# Nanobody variants against a bacterial DUF211 domain-containing protein

The target, a bacterial DUF211 domain-containing protein: MESVKRVVLDVLKPHQPNALEFSKAIAEVGNDYRVKLTVVEVDENTETLQIEIIGSSIDFEAVQATITSLGGSLHSIDEVEVLSEEDTE

The starting nanobody, numbered sequentially along its chain: QLQLVESGGGLVQPGGSLRLSCEASGFPSDKRNNYWYRQAPGKQRELVALILLKGTINLADSVKGRFTISRDNAKNTVYLQMNSLRPEDTAIYYCVTLDLGSGSAPLYWGKGTPVTVSS

In silico complex, binder last:
């Protein structure tokens, strides 16, 4: 089975919520997500972010919907790592 | 049918309090993130408060110390307690829900409840 292990996203967000809360919301989508958010550029009304998410099986649709629910927009998927895995207990 | 119904808005004097309620119906589970947004006339809508599925709470800086958000899962209701209201809090307040229990994680908006803070 294939599972997404890592994504790097280019995201535009409003100034609120702040980067910490944005990161927490994304991390709470999964049980084992590790989220690294880098602020690349800050404009008067928005911030451009690079968001790295690592997990055992990343639910991209839920991540994207979470970003949108906070007023963010996904501009691009810059990196994706997918692994074909045998089932494990 | 999936619905979000806001209530508790109205006219209040500066310094007053209101409690907004958002009742969700038709959702098959309680796996949801909940938000309050507001939009003042002539302004962009803004996020006021959130309570995430796992209980993380955040409030916008402009309302910290004056507003609190809470959730009663038994009643499928999210509350926004608004104290020490100011004229700049005048807006239409929207309940917003992200349904994380659905495979597509759909986002639902309520119709909004107007709040006016005025002498």
């Amino acid at each position: 089975m294939e599972s997404v292990k890592r994504v790097v996203l280019d995201v535009l967000k409003p100034h609120q919520p702040n980067a910490l809360e944005f990161s927490k919301a994304i991390a709470e989508v999964g049980n084992d997500y590790r989220v690294k958010l880098t602020v690349v550029e800050v404009d008067e009304n928005t911030e451009t972010l690079q968001i790295e998410i690592i997990g055992s099986s990343i639910d991209f649709e839920a991540v994207q919907a979470t970003i949108t629910s906070l007023g963010g927009s996904l501009h691009s998927i810059d990196e994706v790592e997918v692994l074909s895995e045998e089932d494990t207990e | 049918q999936l619905q979000l119904v806001e209530s508790g808005g109205g006219l209040v004097q500066p310094g007053g309090s209101l409690r907004l309620s958002c009742e969700a119906s038709g959702f098959p589970s309680d796996k949801r993130n909940n938000y309050w947004y507001r939009q003042a006339p002539g302004k962009q809508r803004e996020l006021v408060a959130l309570i995430l599925l796992k209980g993380t709470i955040n409030l916008a800086d402009s309302v910290k110390g004056r507003f609190t958000i809470s959730r009663d899962n038994a009643k499928n209701t999210v509350y926004l307690q608004m104290n020490s209201l100011r004229p700049e809090d005048t807006a239409i307040y929207y309940c917003v829900t992200l349904d994380l229990g659905s495979g597509s994680a759909p986002l639902y908006w309520g119709k909004g409840t107007p709040v006016t803070v005025s002498s």

All structures and binding effects described here were predicted by computer, and none was measured.

## 1. L50I and L53V

L50I and L53V, applied together to the nanobody's CDR2, yielded a far looser predicted binder. L50 had only grazed target L70, and L53 target E28, yet the candidate could not be placed reliably on the target. Both substitutions move a side-chain branch closer to the backbone, which may have strained CDR2, but their effects could not be separated. The starting sequence remained the working design.

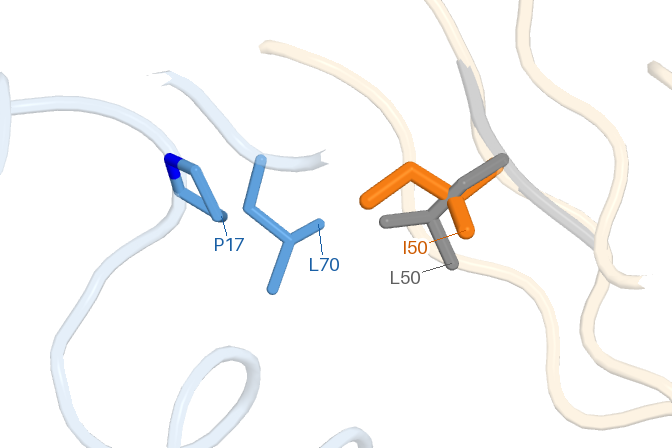
L50I overlaid on the earlier pose near target P17 and L70, with the old side chain gray, the new one orange and target residues blue. Only one of the repeated predictions is pictured each time, with dashes for its possible hydrogen bonds; only those that persist from model to model count as bonds in the text.

## 2. K54N

In this binder, K54N sharply reduced predicted binding. The CDR2 lysine had rested against target E28, and with asparagine no dependable complex emerged. A long, positive side chain probably suited that acidic neighbor better than a short, neutral one. K54 stayed.

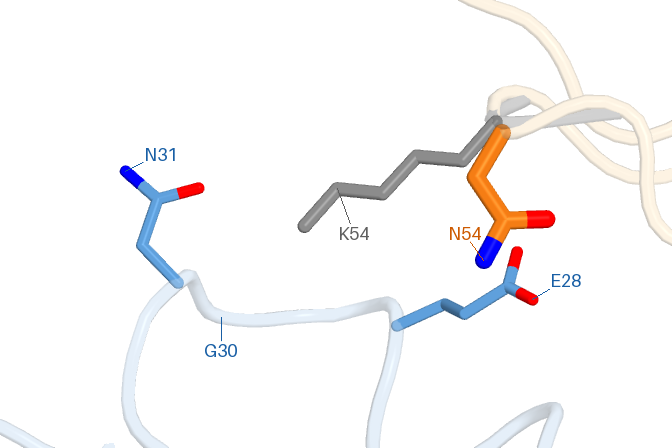
K54N laid onto the earlier pose, beside target E28, G30 and N31.

## 3. L52F and S104R

When L52F and S104R were introduced, modelled binding weakened greatly, and both were dropped. L52 in CDR2 had lain against target helix residues A25 and E28, while S104 in CDR3 had brushed target E61. The candidate's position was uncertain. Phenylalanine may have crowded the helix, although the much longer arginine could also have been responsible.

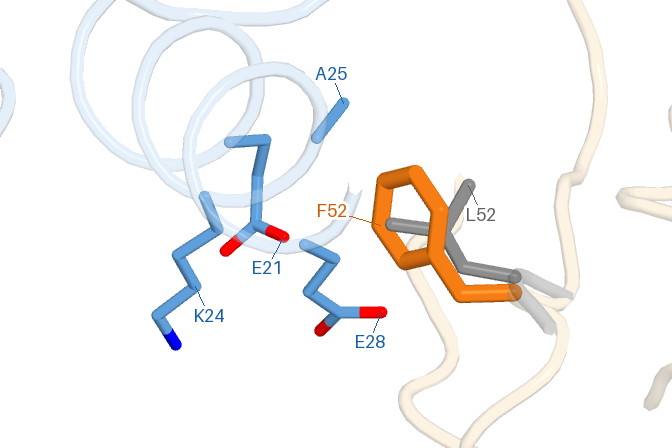
L52F superimposed on the earlier pose, with target E21, K24, A25 and E28.

## 4. L52V

With the working design as the baseline, L52V lowered predicted affinity steeply. Leucine's fit against target A25 and E28 gave way to an ill-defined complex. Valine is also hydrophobic but is shorter and branches earlier, suggesting that reach and shape mattered here. Leucine was retained.

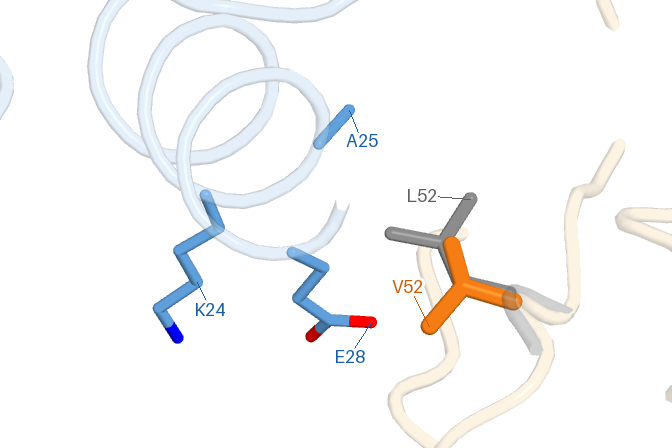
L52V on the earlier pose, facing target K24, A25 and E28.

## 5. I57L and L98W

Against the target, the candidate carrying I57L and L98W was predicted to perform far worse than the working design and was set aside. I57 in CDR2 had only skimmed target E21, whereas L98 in CDR3 had sat against A65 and T66 on another target helix. No trustworthy arrangement replaced these contacts. An oversized tryptophan is a plausible cause, but it was not tested alone.

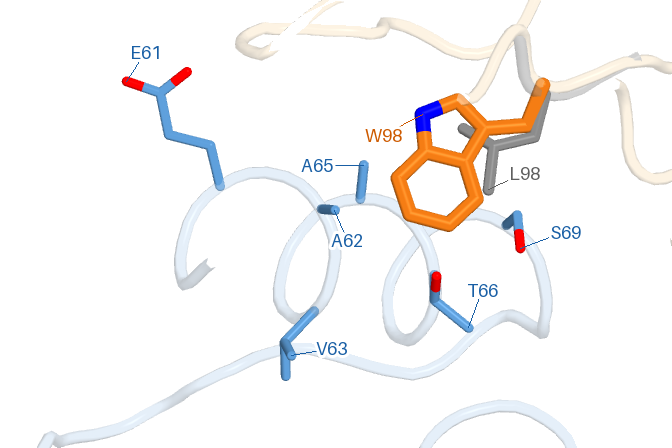
L98W overlaid on the earlier pose, near target A62, A65, T66 and S69.

## 6. A105P

Swapping in A105P left the nanobody a much weaker predicted binder, so alanine stayed. This CDR3 residue had nestled against target A62, while the proline candidate had no well-defined placement. Proline restricts the backbone and removes its amide hydrogen, which may have disturbed the loop's shape.

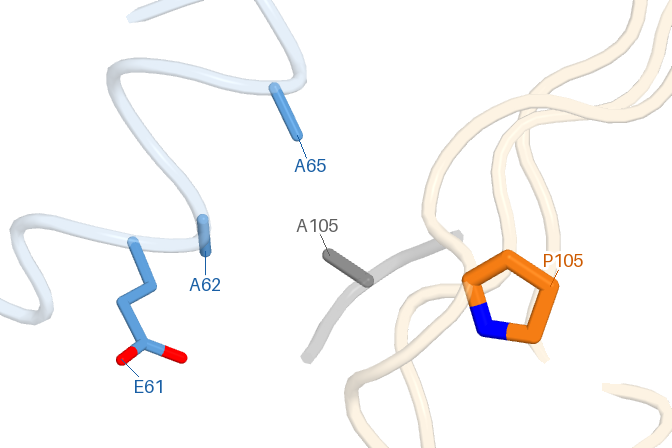
A105P laid onto the earlier pose, with target E61, A62 and A65.

## 7. L52E

L52E, applied to the working design, yielded a far looser binder in the prediction and was discarded. Where leucine had covered target A25 and E28, no contacts could be assigned reliably. Glutamate would bring a negative charge beside a nonpolar alanine and another glutamate, probably sacrificing hydrophobic contact while adding repulsion.

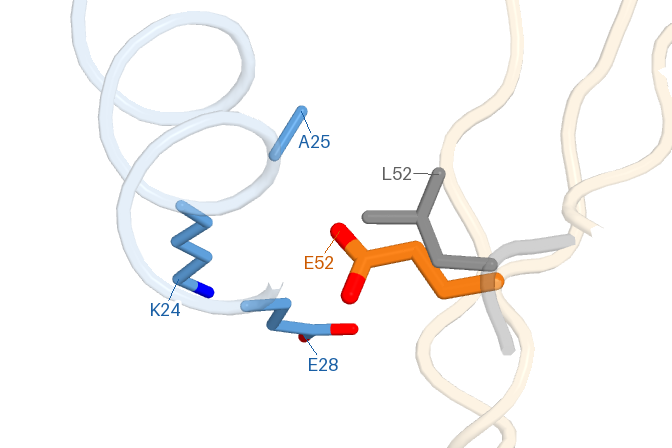
L52E superimposed on the earlier pose, beside target K24, A25 and E28.

## 8. G103S

In this binder, G103S greatly boosted predicted binding, and the candidate became the working design. The CDR3 glycine had grazed target E61, and serine made no lasting target contact itself. Elsewhere, binder S104 gained a hydrogen bond to target E61, and binder L52 gained contact with target K24. Serine is less flexible than glycine, so an indirect effect on loop shape is possible.

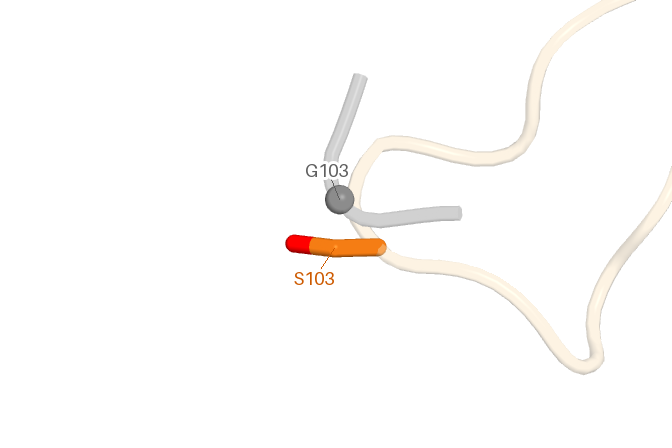
G103S in close-up, with no target residue near enough to draw.

## 9. Y35L

When Y35L was introduced into CDR1, predicted binding weakened. Tyrosine had hydrogen-bonded to target S69 and lain against both S69 and L70, whereas leucine merely rested on S69. Binder N58 also lost a hydrogen bond to target E21, although binder D61 gained packing against target Q16. Tyrosine's hydroxyl and broad ring probably suited this helix end better, and it was kept.

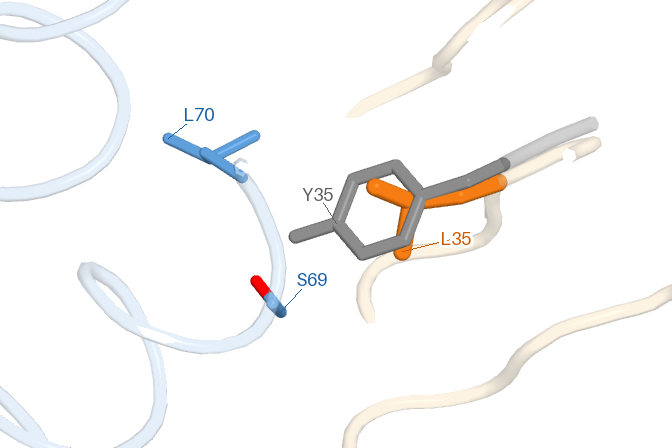
Y35L beside target S69 and L70.

## 10. N58R

Relative to the working design, N58R lowered computed affinity drastically and was not retained. The CDR2 asparagine had touched target E21 and hydrogen-bonded to it, but the arginine candidate could not be positioned with confidence. Although arginine's charge complements glutamate, its side chain may have been too long for the space.

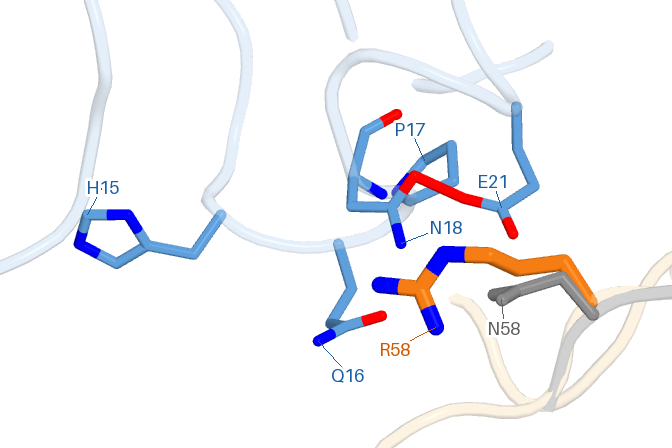
N58R on the earlier pose, near target Q16, P17, N18 and E21.

## 11. I57T

Against the target, the I57T candidate was predicted to perform better than the working design and replaced it. Isoleucine at this CDR2 position had no persistent target contact by this stage, and the smaller, more polar threonine only brushed target E21. The contacts did not explain the gain. The working design now carried G103S and I57T.

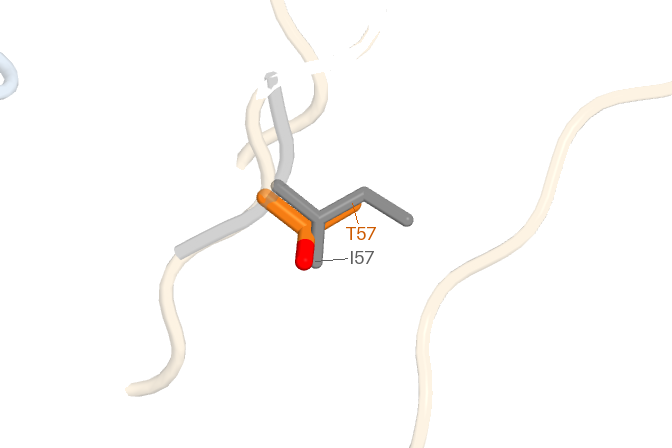
I57T, with no target residue close enough to show.

## 12. P28I

Swapping in P28I left the nanobody an about equally good predicted binder, and proline stayed. Neither residue at this CDR1 position engaged the target consistently. Binder L53 gained packing and T56 a hydrogen bond, both with target E28. Meanwhile, binder L98, S104 and A105 lost contacts with target S69, E61 and A62, respectively. Gains in CDR2 may have offset losses in CDR3.

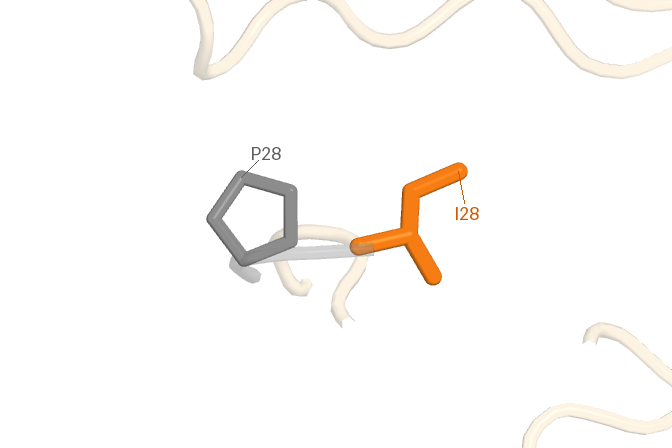
P28I with the old binder laid onto the new pose and no target residue within drawing range.

## 13. L53G and L59E

L53G and L59E, applied together in CDR2, yielded a binder predicted to be roughly equivalent to the working design, and neither was adopted. Binder position 53 hydrogen-bonded to target E28 through its backbone, a bond that glycine preserved. E59 lacked leucine's faint contact with target Q16. Binder K31 gained a hydrogen bond to the backbone of target V29, while binder S104 lost its bond to target E61. Neither leucine side chain appeared essential.

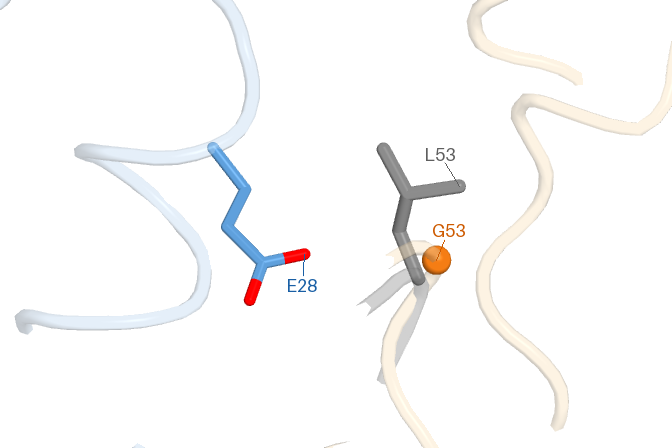
L53G next to target E28.

## 14. N58S and S103G

In this binder, N58S with S103G boosted predicted binding, and both entered the working design. Binder N58 had by now been touching target E21 without a hydrogen bond, and S58 kept that contact while adding one. Position 103, restored to glycine, still had no stable target contact, and binder S104 lost its bond to target E61.

Serine's short hydroxyl side chain may have suited target E21, but neither substitution was isolated. The result also suggested that S103, helpful earlier, was dispensable alongside T57 and S58.

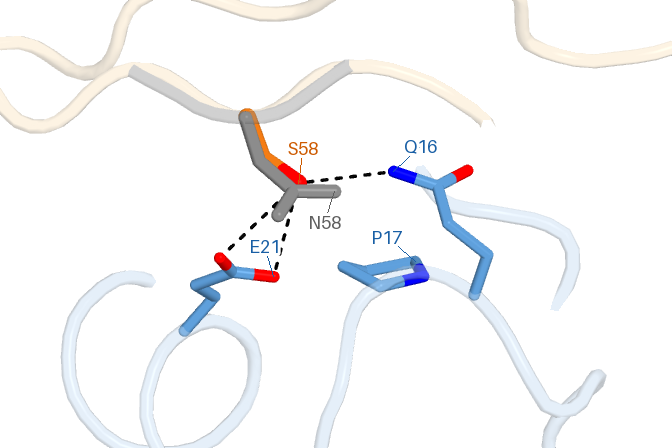
N58S with target Q16, P17 and E21.

## 15. L107D

When L107D was introduced into CDR3, modelled binding weakened severely. Leucine had leaned against target S69, and the aspartate candidate had no credible placement. Burying a short, charged group in place of a hydrophobic one was probably costly. L107 was kept.

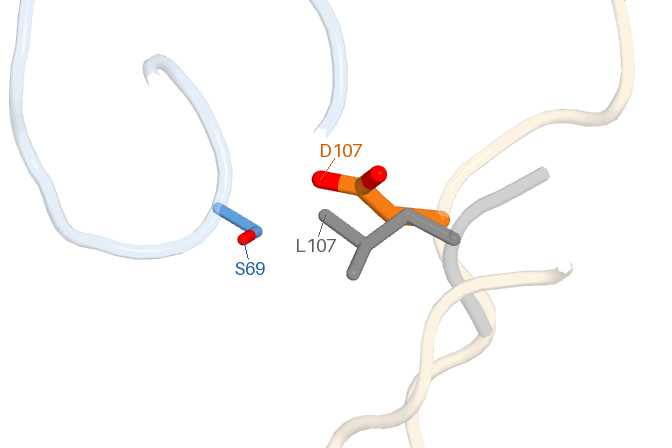
L107D overlaid on the earlier pose, beside target S69.

## 16. Y35N and L107G

With the working design as the baseline, Y35N plus L107G lowered predicted affinity by a wide margin, and both were rejected. Binder Y35 and L107 had converged on target S69, with tyrosine supplying a hydrogen bond and also reaching target L70. The new complex was too uncertain to interpret. Shrinking both side chains probably stripped this patch of its cover, though the share of each remained unknown.

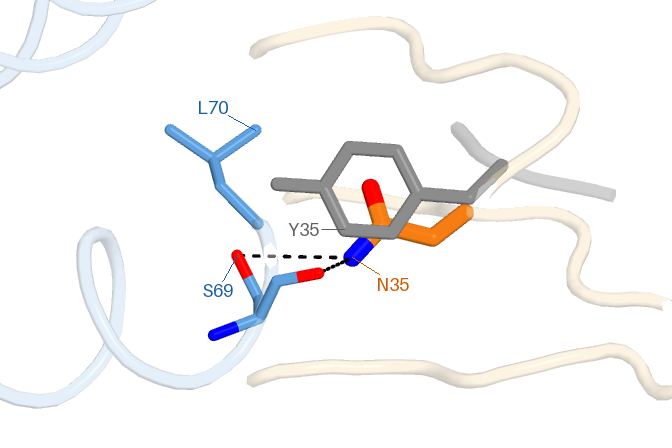
Y35N with target S69 and L70.

## 17. T57V

Against the target, the T57V candidate was predicted to perform on par with the working design, which kept threonine. Both residues only skimmed target E21. Valine resembles threonine in shape but has no hydroxyl, so the earlier gain over isoleucine may have reflected smaller size more than polarity.

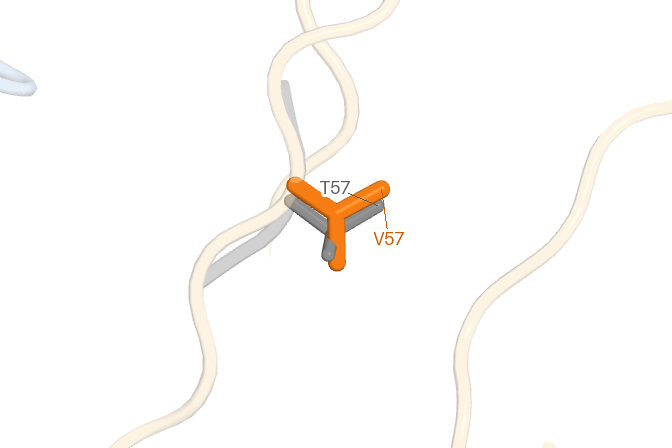
T57V, with no target residue near enough to appear.

## 18. L59Y

Swapping in L59Y left predicted binding about as strong as before, and leucine stayed. Like leucine, tyrosine made only glancing contact with target Q16. This CDR2 position probably lay too near the rim of the interface for a ring or hydroxyl to matter.

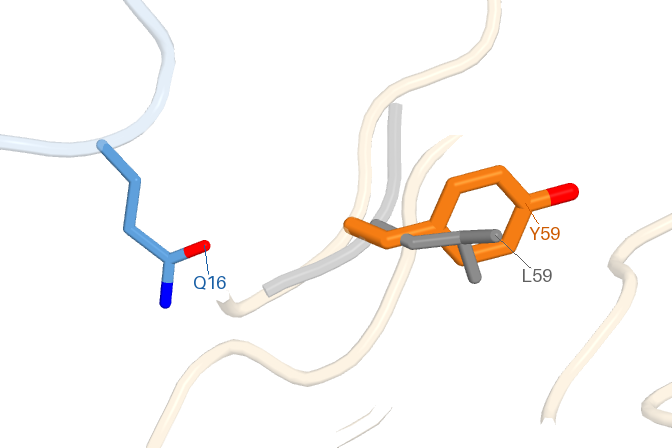
L59Y near target Q16.

## 19. L52H and L98Y

L52H and L98Y, applied together, yielded a far looser predicted binder and were not kept. Binder L52 had fitted against target K24, A25 and E28, and binder L98 against target A65, T66 and S69. No reliable binding arrangement remained. Rigid, more polar rings may have fitted these helical surfaces poorly, although either substitution could have caused the loss.

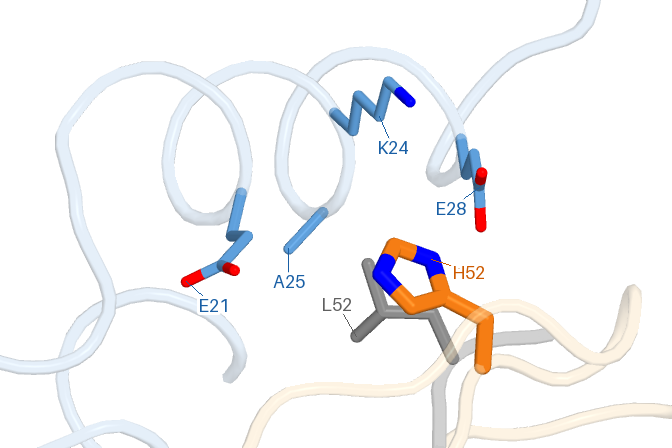
L52H laid onto the earlier pose, with target E21, K24, A25 and E28.

## The final design and what the target wants

The best design overall was candidate 14, which differed from the start by I57T and N58S. It was predicted to bind far better than the start, with a confidently modelled interface.

Its sequence: QLQLVESGGGLVQPGGSLRLSCEASGFPSDKRNNYWYRQAPGKQRELVALILLKGTTSLADSVKGRFTISRDNAKNTVYLQMNSLRPEDTAIYYCVTLDLGSGSAPLYWGKGTPVTVSS

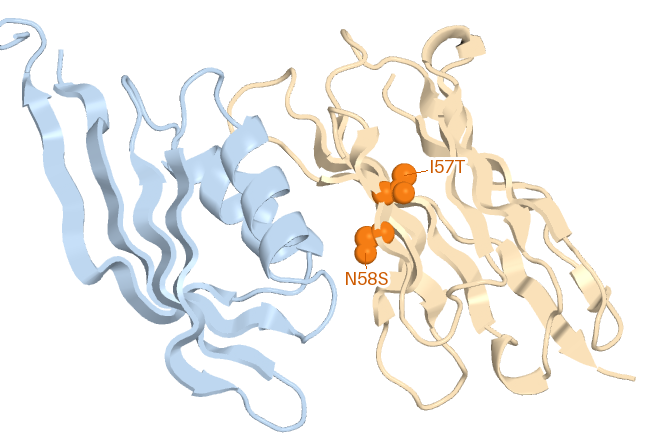
The whole final complex, with the target pale blue, the binder pale orange and the side chains changed by I57T and N58S as orange spheres.

Along the target helix bearing E21 to E28, the predictions favored leucine at binder position 52, against target K24, A25 and E28, and lysine at 54, beside target E28. The best design paired these with a small hydrogen-bonding serine at 58, facing target E21, although that substitution was never tested alone. A compact threonine or valine suited binder position 57. Binder T56 also met target K24, while binder L47 and L50 covered target loop residue P17.

Around target A62 to L70, the predictions favored tyrosine at binder position 35, which both covered and hydrogen-bonded to target S69, while framework Y37 bonded to that serine's backbone. Nonpolar CDR3 residues completed the patch, with leucines at 98 and 107 and a small alanine at 105.

Binder positions 28 and 59 tolerated the substitutions tried, and 53 accepted glycine. The predictions disfavored a shorter or acidic residue at 52, asparagine at 54, arginine at 58, leucine at 35, proline at 105 and aspartate at 107. Aromatic rings at 52 or 98 and the L50I and L53V combination also fared poorly, though that evidence came only from paired substitutions.